Editing a nanobody against a head decoration protein

The target is a head decoration protein from Negativicoccus succinicivorans, or possibly one domain of it. The binder is a nanobody, a single antibody domain with the binding loops CDR1, CDR2 and CDR3.

Target sequence: MNLVNKNVGSAAWETLLAGNFPVKTRTITLKKPDKEILFGSAIGLATADKKGALVSKAASDGTEKVYGILLHDVAVADADVPAVVAVTGEFVQDHIIFADGTKADDVRLQAEDRNIYLRKLVNVDKGEK

Starting nanobody: QVQLQQSGGGLVQAGGSLRLSCAASGRTSDIHAVGWFRQAPGKEREFVGGILWLIGLTTYADSVRGRFTISRDDAKATVYLQMNSLKPEDTAVYYCATDEDGEEYDQEMNPDIWGQGTQVTVSS

Predicted complex (target, then binder):
Amino acid sequence: MNLVNKNVGSAAWETLLAGNFPVKTRTITLKKPDKEILFGSAIGLATADKKGALVSKAASDGTEKVYGILLHDVAVADADVPAVVAVTGEFVQDHIIFADGTKADDVRLQAEDRNIYLRKLVNVDKGEK
Amino acid sequence: QVQLQQSGGGLVQAGGSLRLSCAASGRTSDIHAVGWFRQAPGKEREFVGGILWLIGLTTYADSVRGRFTISRDDAKATVYLQMNSLKPEDTAVYYCATDEDGEEYDQEMNPDIWGQGTQVTVSS
Repeated sequence: MNLVNKNVGSAAWETLLAGNFPVKTRTITLKKPDKEILFGSAIGLATADKKGALVSKAASDGTEKVYGILLHDVAVADADVPAVVAVTGEFVQDHIIFADGTKADDVRLQAEDRNIYLRKLVNVDKGEK
Repeated sequence: QVQLQQSGGGLVQAGGSLRLSCAASGRTSDIHAVGWFRQAPGKEREFVGGILWLIGLTTYADSVRGRFTISRDDAKATVYLQMNSLKPEDTAVYYCATDEDGEEYDQEMNPDIWGQGTQVTVSS
């Protein structure tokens, strides 16, 4: 699977989306990724430095809340890296990745306050590929 | 600070093609997106299309979808607008633009940094 180049086109976009709510995007600084962070990961921003990390309900530094949904894979790096996230939109919740132990229901109401809607859909495309 | 330098443009017959260039210089790491806009005489400036800098995702206004293509040459920090199947109504001054702290790459862009503009004239 060619992760980076496939996410440049509209096909990766379609697999995340559950509706027509407008998608807005932002480039953020992601904290040094010590492991690959995949397309579709929920990203929160630490309050102190505005740097992104995978959302975990166990966090207390601000990254327990969804800021955006990662639109590309991010490889392991030795330093903070730029990343592009969707900051609004309707997403198929089963395609969204959180840190261990965190589920869409843990963040649903908070995410909706930011116009990020996590949908429970019976999606035929979810079973195709 | 980012600066945008445009090139290309000119006179072309209907059905023809042109490629516009938009070279970014300065703090290009601050770029989120580059948008293309156009303004015909007596009309408001309108969005043509945009590209996310880091990942190359593009979007287009309905009036140009399928005819115009935006691409990026990372090594040259340059964005291109390839315009095919040109029509007289495409005649306008074309601008590239960016917003160092912006959030959009579609028609909702409100850029604060603009290129100098390039005239495109399509004769019938």

Residues are numbered sequentially along each chain, not by an antibody scheme. The site on the target centres on strands carrying Thr25 to Thr27 and Pro82 to Val84, bordered by loop residues Lys24 and His72 and a helix bearing Trp13. All structures and outcomes here come from computation, and none from experiment. Each trial edits the best design so far and is compared with it.

What happens with isoleucine in place of the nanobody's Tyr105, in CDR3? The edit is expected to hurt. Tyrosine rests against the target's Thr25, whereas with isoleucine the complex cannot be placed reliably. The ring may be a support that the starting design needs, and it stays.

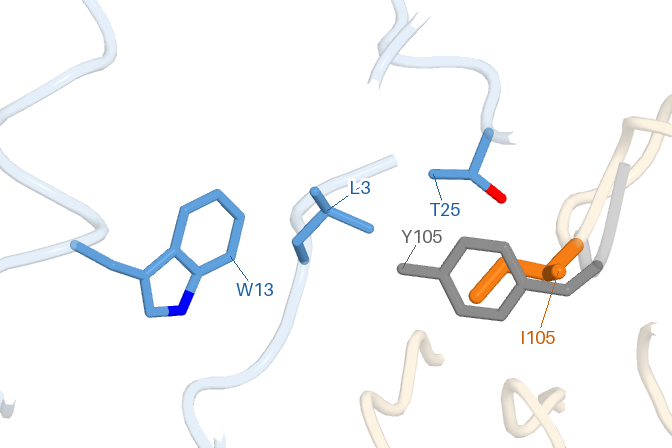
Isoleucine in place of Tyr105 near target Leu3, Trp13 and Thr25, with the old side chain gray, the new one orange and the target's residues blue. The close-ups each come from a single predicted structure, whose polar contacts are dashed; the text follows the consensus of the predictions, so the two can differ.

What about histidine in place of Leu57, in CDR2? It comes out ahead in the prediction. Leucine simply lies against the target's Trp13. Histidine keeps that contact, adds a hydrogen bond to Trp13 and reaches Ser10, as the nanobody shifts position. A ring that can both pack and hydrogen bond seems to suit this partly polar helix. His57 is carried forward.

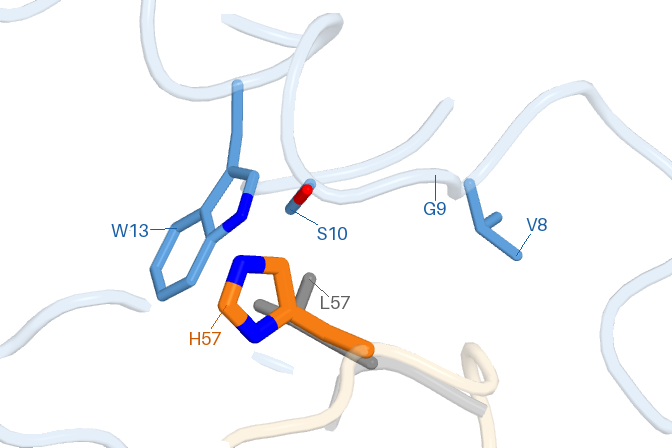
Histidine in place of Leu57, with target Ser10 and Trp13.

How does aspartate fare in place of Glu103, in CDR3? The predicted effect is neutral. Glutamate forms a salt bridge with the target's Arg26. Aspartate, a carbon shorter, still leans on Arg26 but loses the bridge, and the pose moves. That charge pair appears dispensable, though with nothing gained Glu103 remains.

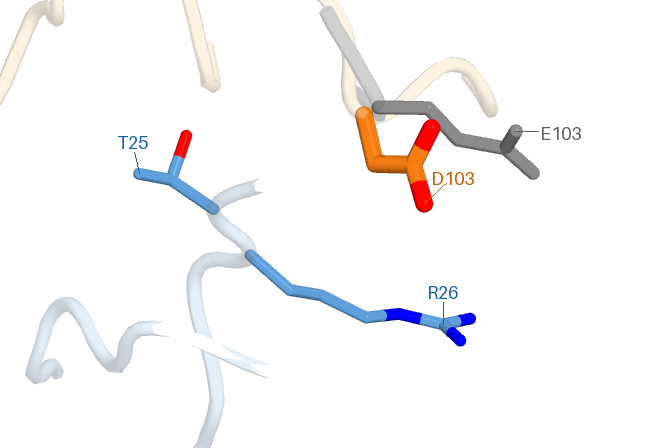
Aspartate in place of Glu103, with target Thr25 and Arg26.

Does leucine in place of Ile55, in CDR2, make a difference? This design underperforms in silico. Both side chains touch the target's His72 and Val84, so the contacts alone do not explain it. The pose does shift, perhaps because leucine branches farther from the backbone and fits the surface differently. Ile55 is kept.

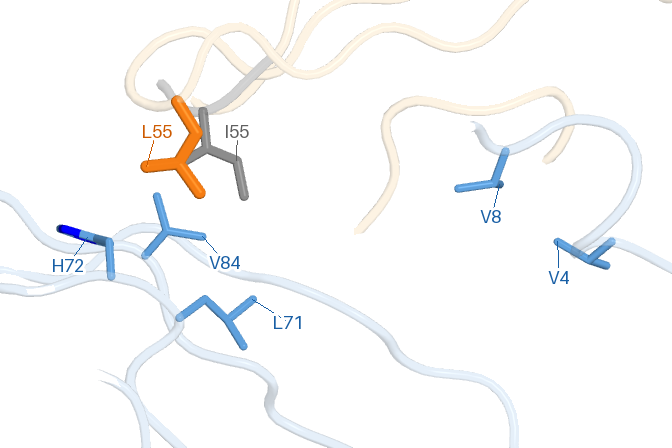
Leucine in place of Ile55, with target Leu71, His72 and Val84.

And next door, isoleucine in place of Gly56? The edit is predicted to diminish binding. Neither residue holds a lasting contact with the target, although the nanobody's Leu52 now reaches the target's Trp13. Glycine allows backbone angles that isoleucine resists, so the cost may lie in the shape of CDR2. Glycine stays.

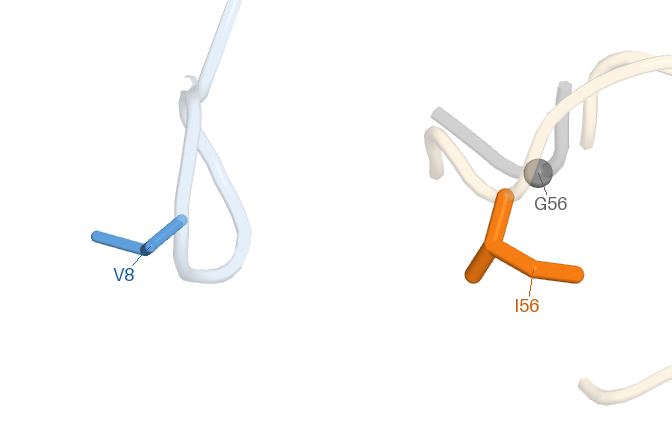
Isoleucine in place of Gly56, with target Val8.

What does tryptophan do in place of His32, in CDR1? The predicted effect is strongly negative. Histidine hydrogen bonds to the backbone and side chains of the target's Thr25 and Thr27, and packs against Thr25 and Arg26. With tryptophan, no dependable binding arrangement emerges. Its larger ring system probably cannot reproduce that close polar fit, and the edit is dropped.

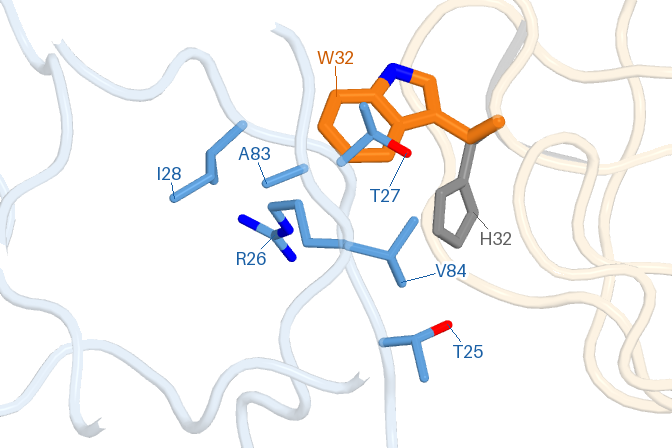
Tryptophan in place of His32, overlaid on the earlier design's pose, with target Thr25, Arg26 and Thr27.

What of tryptophan in place of Glu108, in CDR3? The prediction is about level. Glutamate makes a salt bridge with the target's Lys24, while tryptophan finds no regular partner. Exposed salt bridges often contribute little because water competes for both charges, which may be the case here. Glu108 is retained.

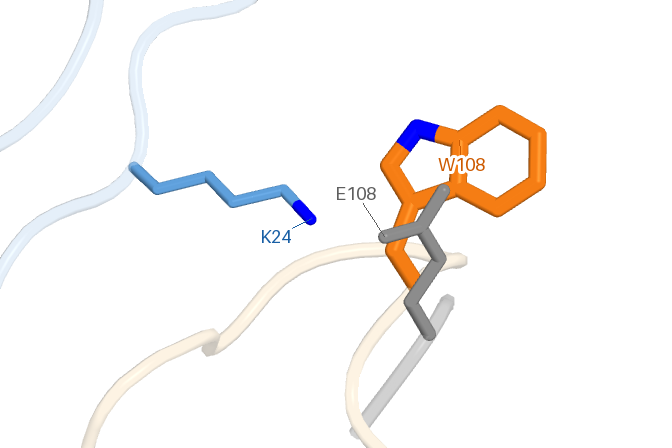
Tryptophan in place of Glu108, with target Lys24.

How does the complex respond to phenylalanine in place of Leu52, in CDR2? It falls far behind in the prediction. Leucine sits against the target's Thr25, and with phenylalanine the docking becomes uncertain. The rigid ring may be too bulky for the space beside that strand, so leucine remains.

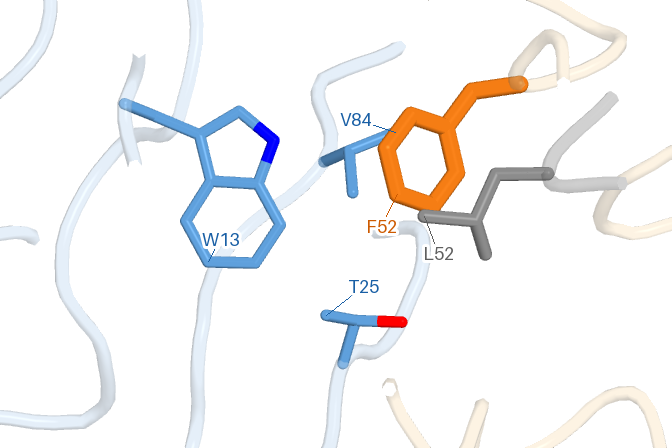
Phenylalanine in place of Leu52, with target Trp13, Thr25 and Val84.

Then what about something smaller, threonine in place of Leu52? This too is expected to hurt badly. Again the nanobody has no trustworthy placement, and threonine is probably too short and polar to replace leucine's packing on the target's Thr25. Together the two variants suggest a need for a medium-sized hydrophobic side chain. Leu52 stays.

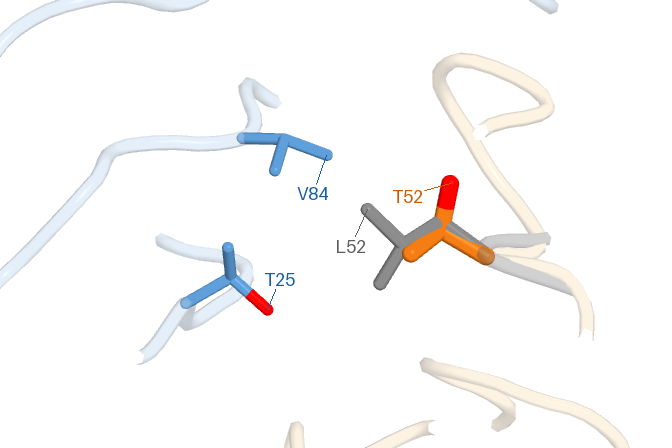
Threonine in place of Leu52, overlaid on the earlier design's pose, with target Thr25 and Val84.

What follows from glycine in place of Leu54, also in CDR2? The edit is predicted to diminish binding sharply. Leucine covers a nonpolar patch formed by the target's Val4, Pro82, Ala83 and Val84. Glycine has no side chain to bury there, which probably explains why the model no longer settles on a pose. The edit is set aside.

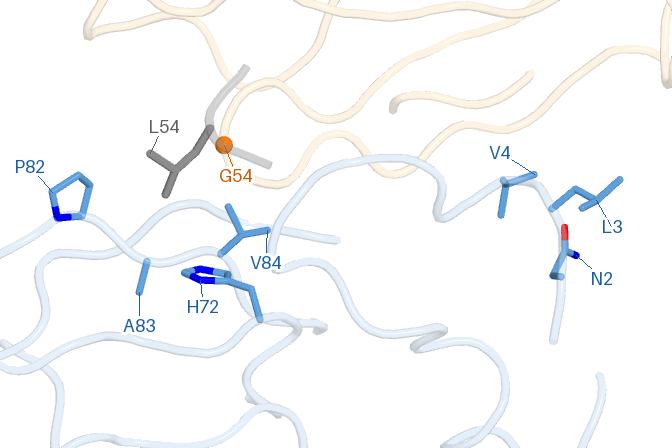
Glycine in place of Leu54, with target Val4, Pro82, Ala83 and Val84.

Where does aspartate in place of Glu104, in CDR3, leave the design? It outperforms in silico. Glutamate packs against the target's Lys24 and forms a salt bridge with it. Aspartate keeps the packing but hydrogen bonds to the backbone and side chain of the target's Thr25, while the nanobody's Asp106 takes up a bridge to Lys24. The shorter acid seems to grip the strand without leaving the lysine unpaired. Asp104 joins His57 in the best design so far.

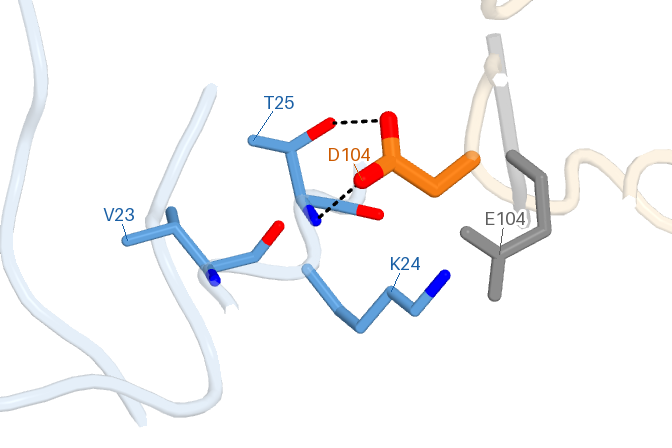
Aspartate in place of Glu104, with target Val23, Lys24 and Thr25.

How does glutamine do in place of His32? It underperforms by a wide margin in silico. Glutamine can donate and accept hydrogen bonds, yet histidine's links to the target's Thr25 and Thr27 give way to an unresolved pose. Polarity alone is apparently not enough, and the ring's fixed geometry may matter. Histidine is kept.

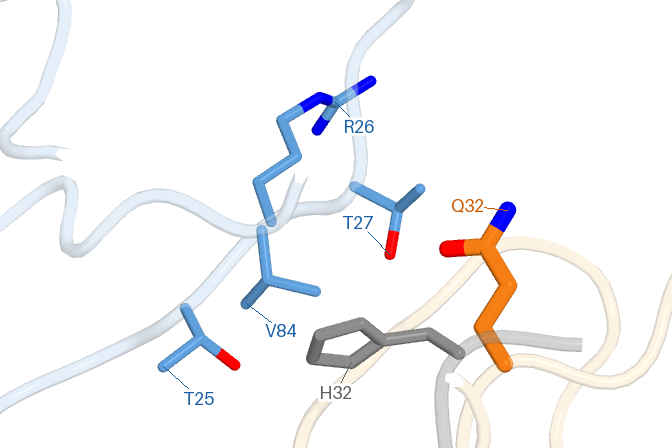
Glutamine in place of His32, with target Thr25, Arg26 and Thr27.

What happens with tryptophan in place of Leu54? Predicted binding is essentially unchanged. Leucine lies on the target's Pro82, Ala83 and Val84, whereas tryptophan keeps Pro82 and trades the others for Thr27. Given the glycine result, this position seems to need hydrophobic bulk but to be lenient about shape. Leu54 remains.

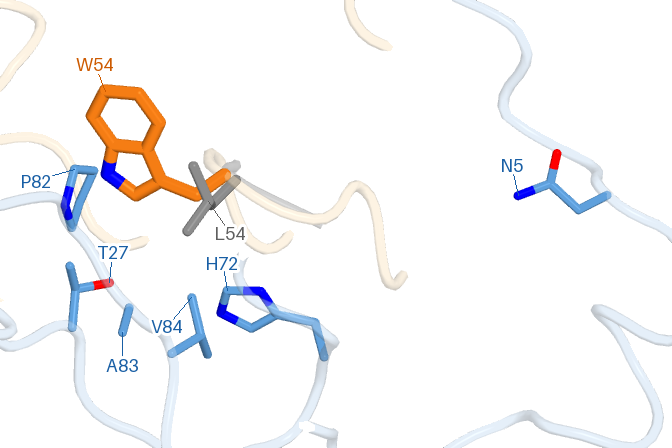
Tryptophan in place of Leu54, with target Thr27, Pro82, Ala83 and Val84.

And tryptophan in place of Asp101, in CDR3? The predicted effect is negative. Aspartate only grazes the target's Arg26, while tryptophan makes no consistent contact and the nanobody moves. So slight a contact explains little, though losing an acid near the arginine or disturbing the loop could contribute. Aspartate stays.

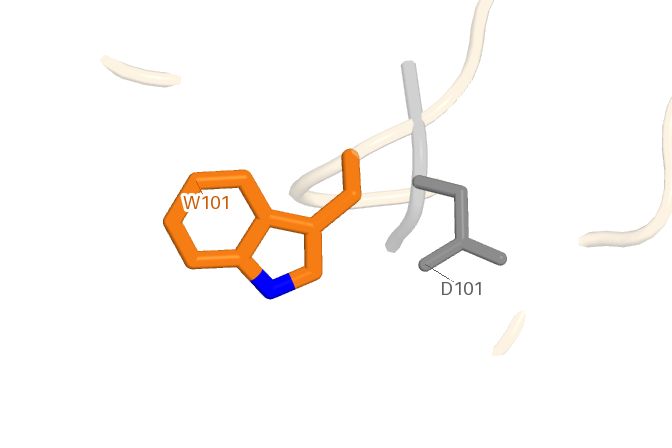
Tryptophan in place of Asp101, with no target residue close enough to be drawn.

What does serine bring in place of His32? The design comes out far behind in the prediction, without a credible pose. Serine's hydroxyl is probably too close to its own backbone to span the target's Thr25 and Thr27 as histidine does, and it offers little surface to Arg26. The edit is discarded.

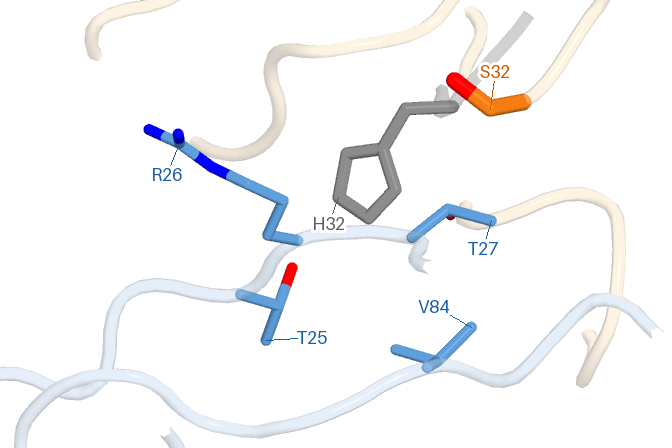
Serine in place of His32, with target Thr25, Arg26 and Thr27.

What about isoleucine in place of Tyr105 again, now alongside His57 and Asp104? This time it is predicted to boost binding. In this design neither tyrosine nor isoleucine stays in touch with the target, so contacts do not account for the gain. Possibly, with Asp104 holding the target's Thr25, the ring is no longer needed and isoleucine suits the loop better. The same edit can fare differently once its surroundings change. Ile105 is carried forward.

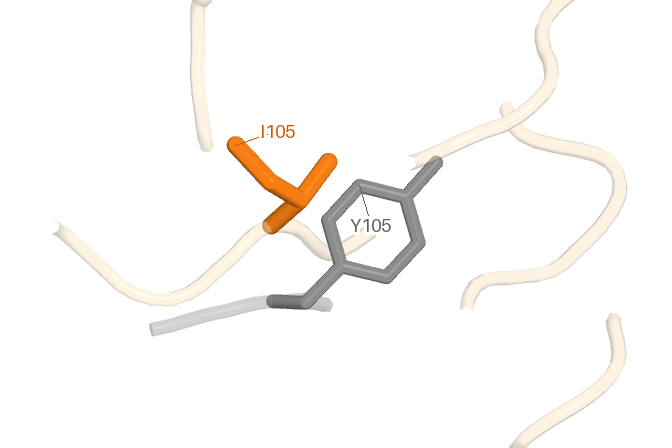
Isoleucine in place of Tyr105, with no target residue close enough to be drawn.

How does tyrosine fare in place of Asp104? It is expected to hurt a great deal. Aspartate packs against the target's Thr25 and hydrogen bonds to its backbone and side chain, whereas tyrosine merely rests on Lys24. Like glutamate, it misses those bonds, and it also lacks the negative charge, so a short acid seems the best fit. Asp104 is kept.

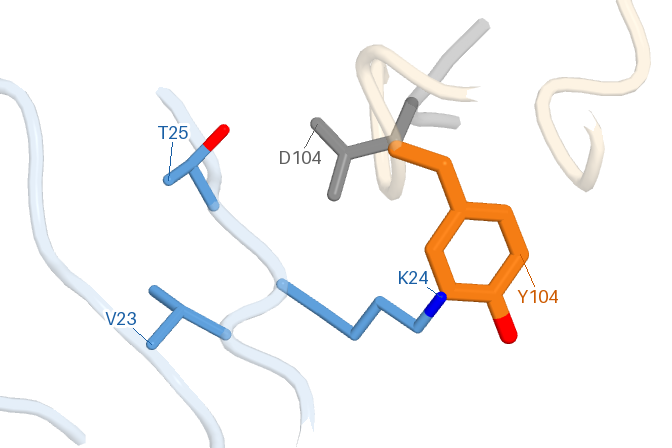
Tyrosine in place of Asp104, with target Val23, Lys24 and Thr25.

What about aspartate in place of His32? The predicted effect is heavily negative, and the pose is again undetermined. Histidine bonds to the target's Thr25 and Thr27 while packing along them and Arg26. A charged aspartate cannot donate hydrogen bonds and has no ring. With larger, smaller and similarly sized replacements all faring poorly, histidine's combination of shape and bonding appears to be what counts, and it stays.

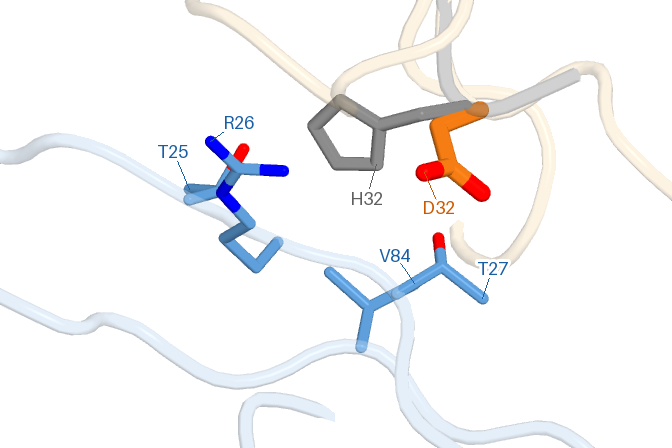
Aspartate in place of His32, overlaid on the earlier design's pose, with target Thr25, Arg26 and Thr27.

The best design overall carries histidine in place of Leu57, aspartate in place of Glu104 and isoleucine in place of Tyr105. It comes out far ahead of the start in the prediction, with a confidently modelled interface.

Final nanobody: QVQLQQSGGGLVQAGGSLRLSCAASGRTSDIHAVGWFRQAPGKEREFVGGILWLIGHTTYADSVRGRFTISRDDAKATVYLQMNSLKPEDTAVYYCATDEDGEDIDQEMNPDIWGQGTQVTVSS

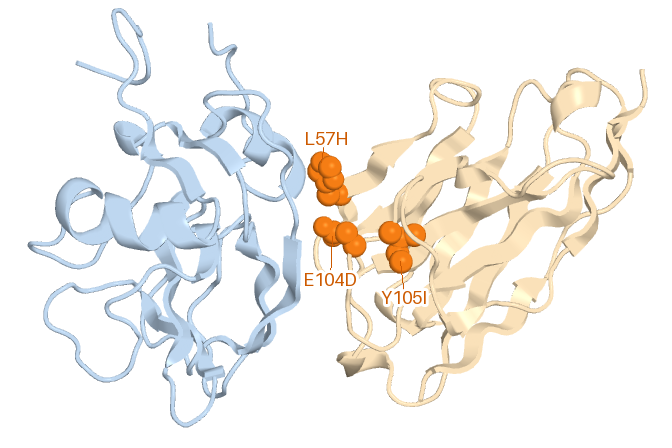
The whole final complex, with the target pale blue, the binder pale orange and the side chains that differ from the start as orange spheres.

So what does this target want from a binder? The predictions favor a close polar grip on its Thr25 to Thr27 strand, from histidine at binder position 32 and aspartate at 104. Beside this they favor hydrophobic packing from CDR2: leucine at 52 on the target's Thr25, leucine or comparable bulk at 54 over Pro82, and isoleucine at 55 against His72 and Val84. Histidine at 57 suits the target's helix, where it ends up hydrogen bonding to Trp13 and Glu14.

The binder's Asp106 and Glu103 pair with the target's Lys24 and Arg26, although the bridges from positions 103 and 108 appear optional. Isoleucine at 105 is favored only in the design that already has His57 and Asp104. The predictions advise against replacing His32, resizing Leu52, stripping the side chain from 54, swapping Ile55 for leucine, or putting bulky residues at 56, 101 or 104.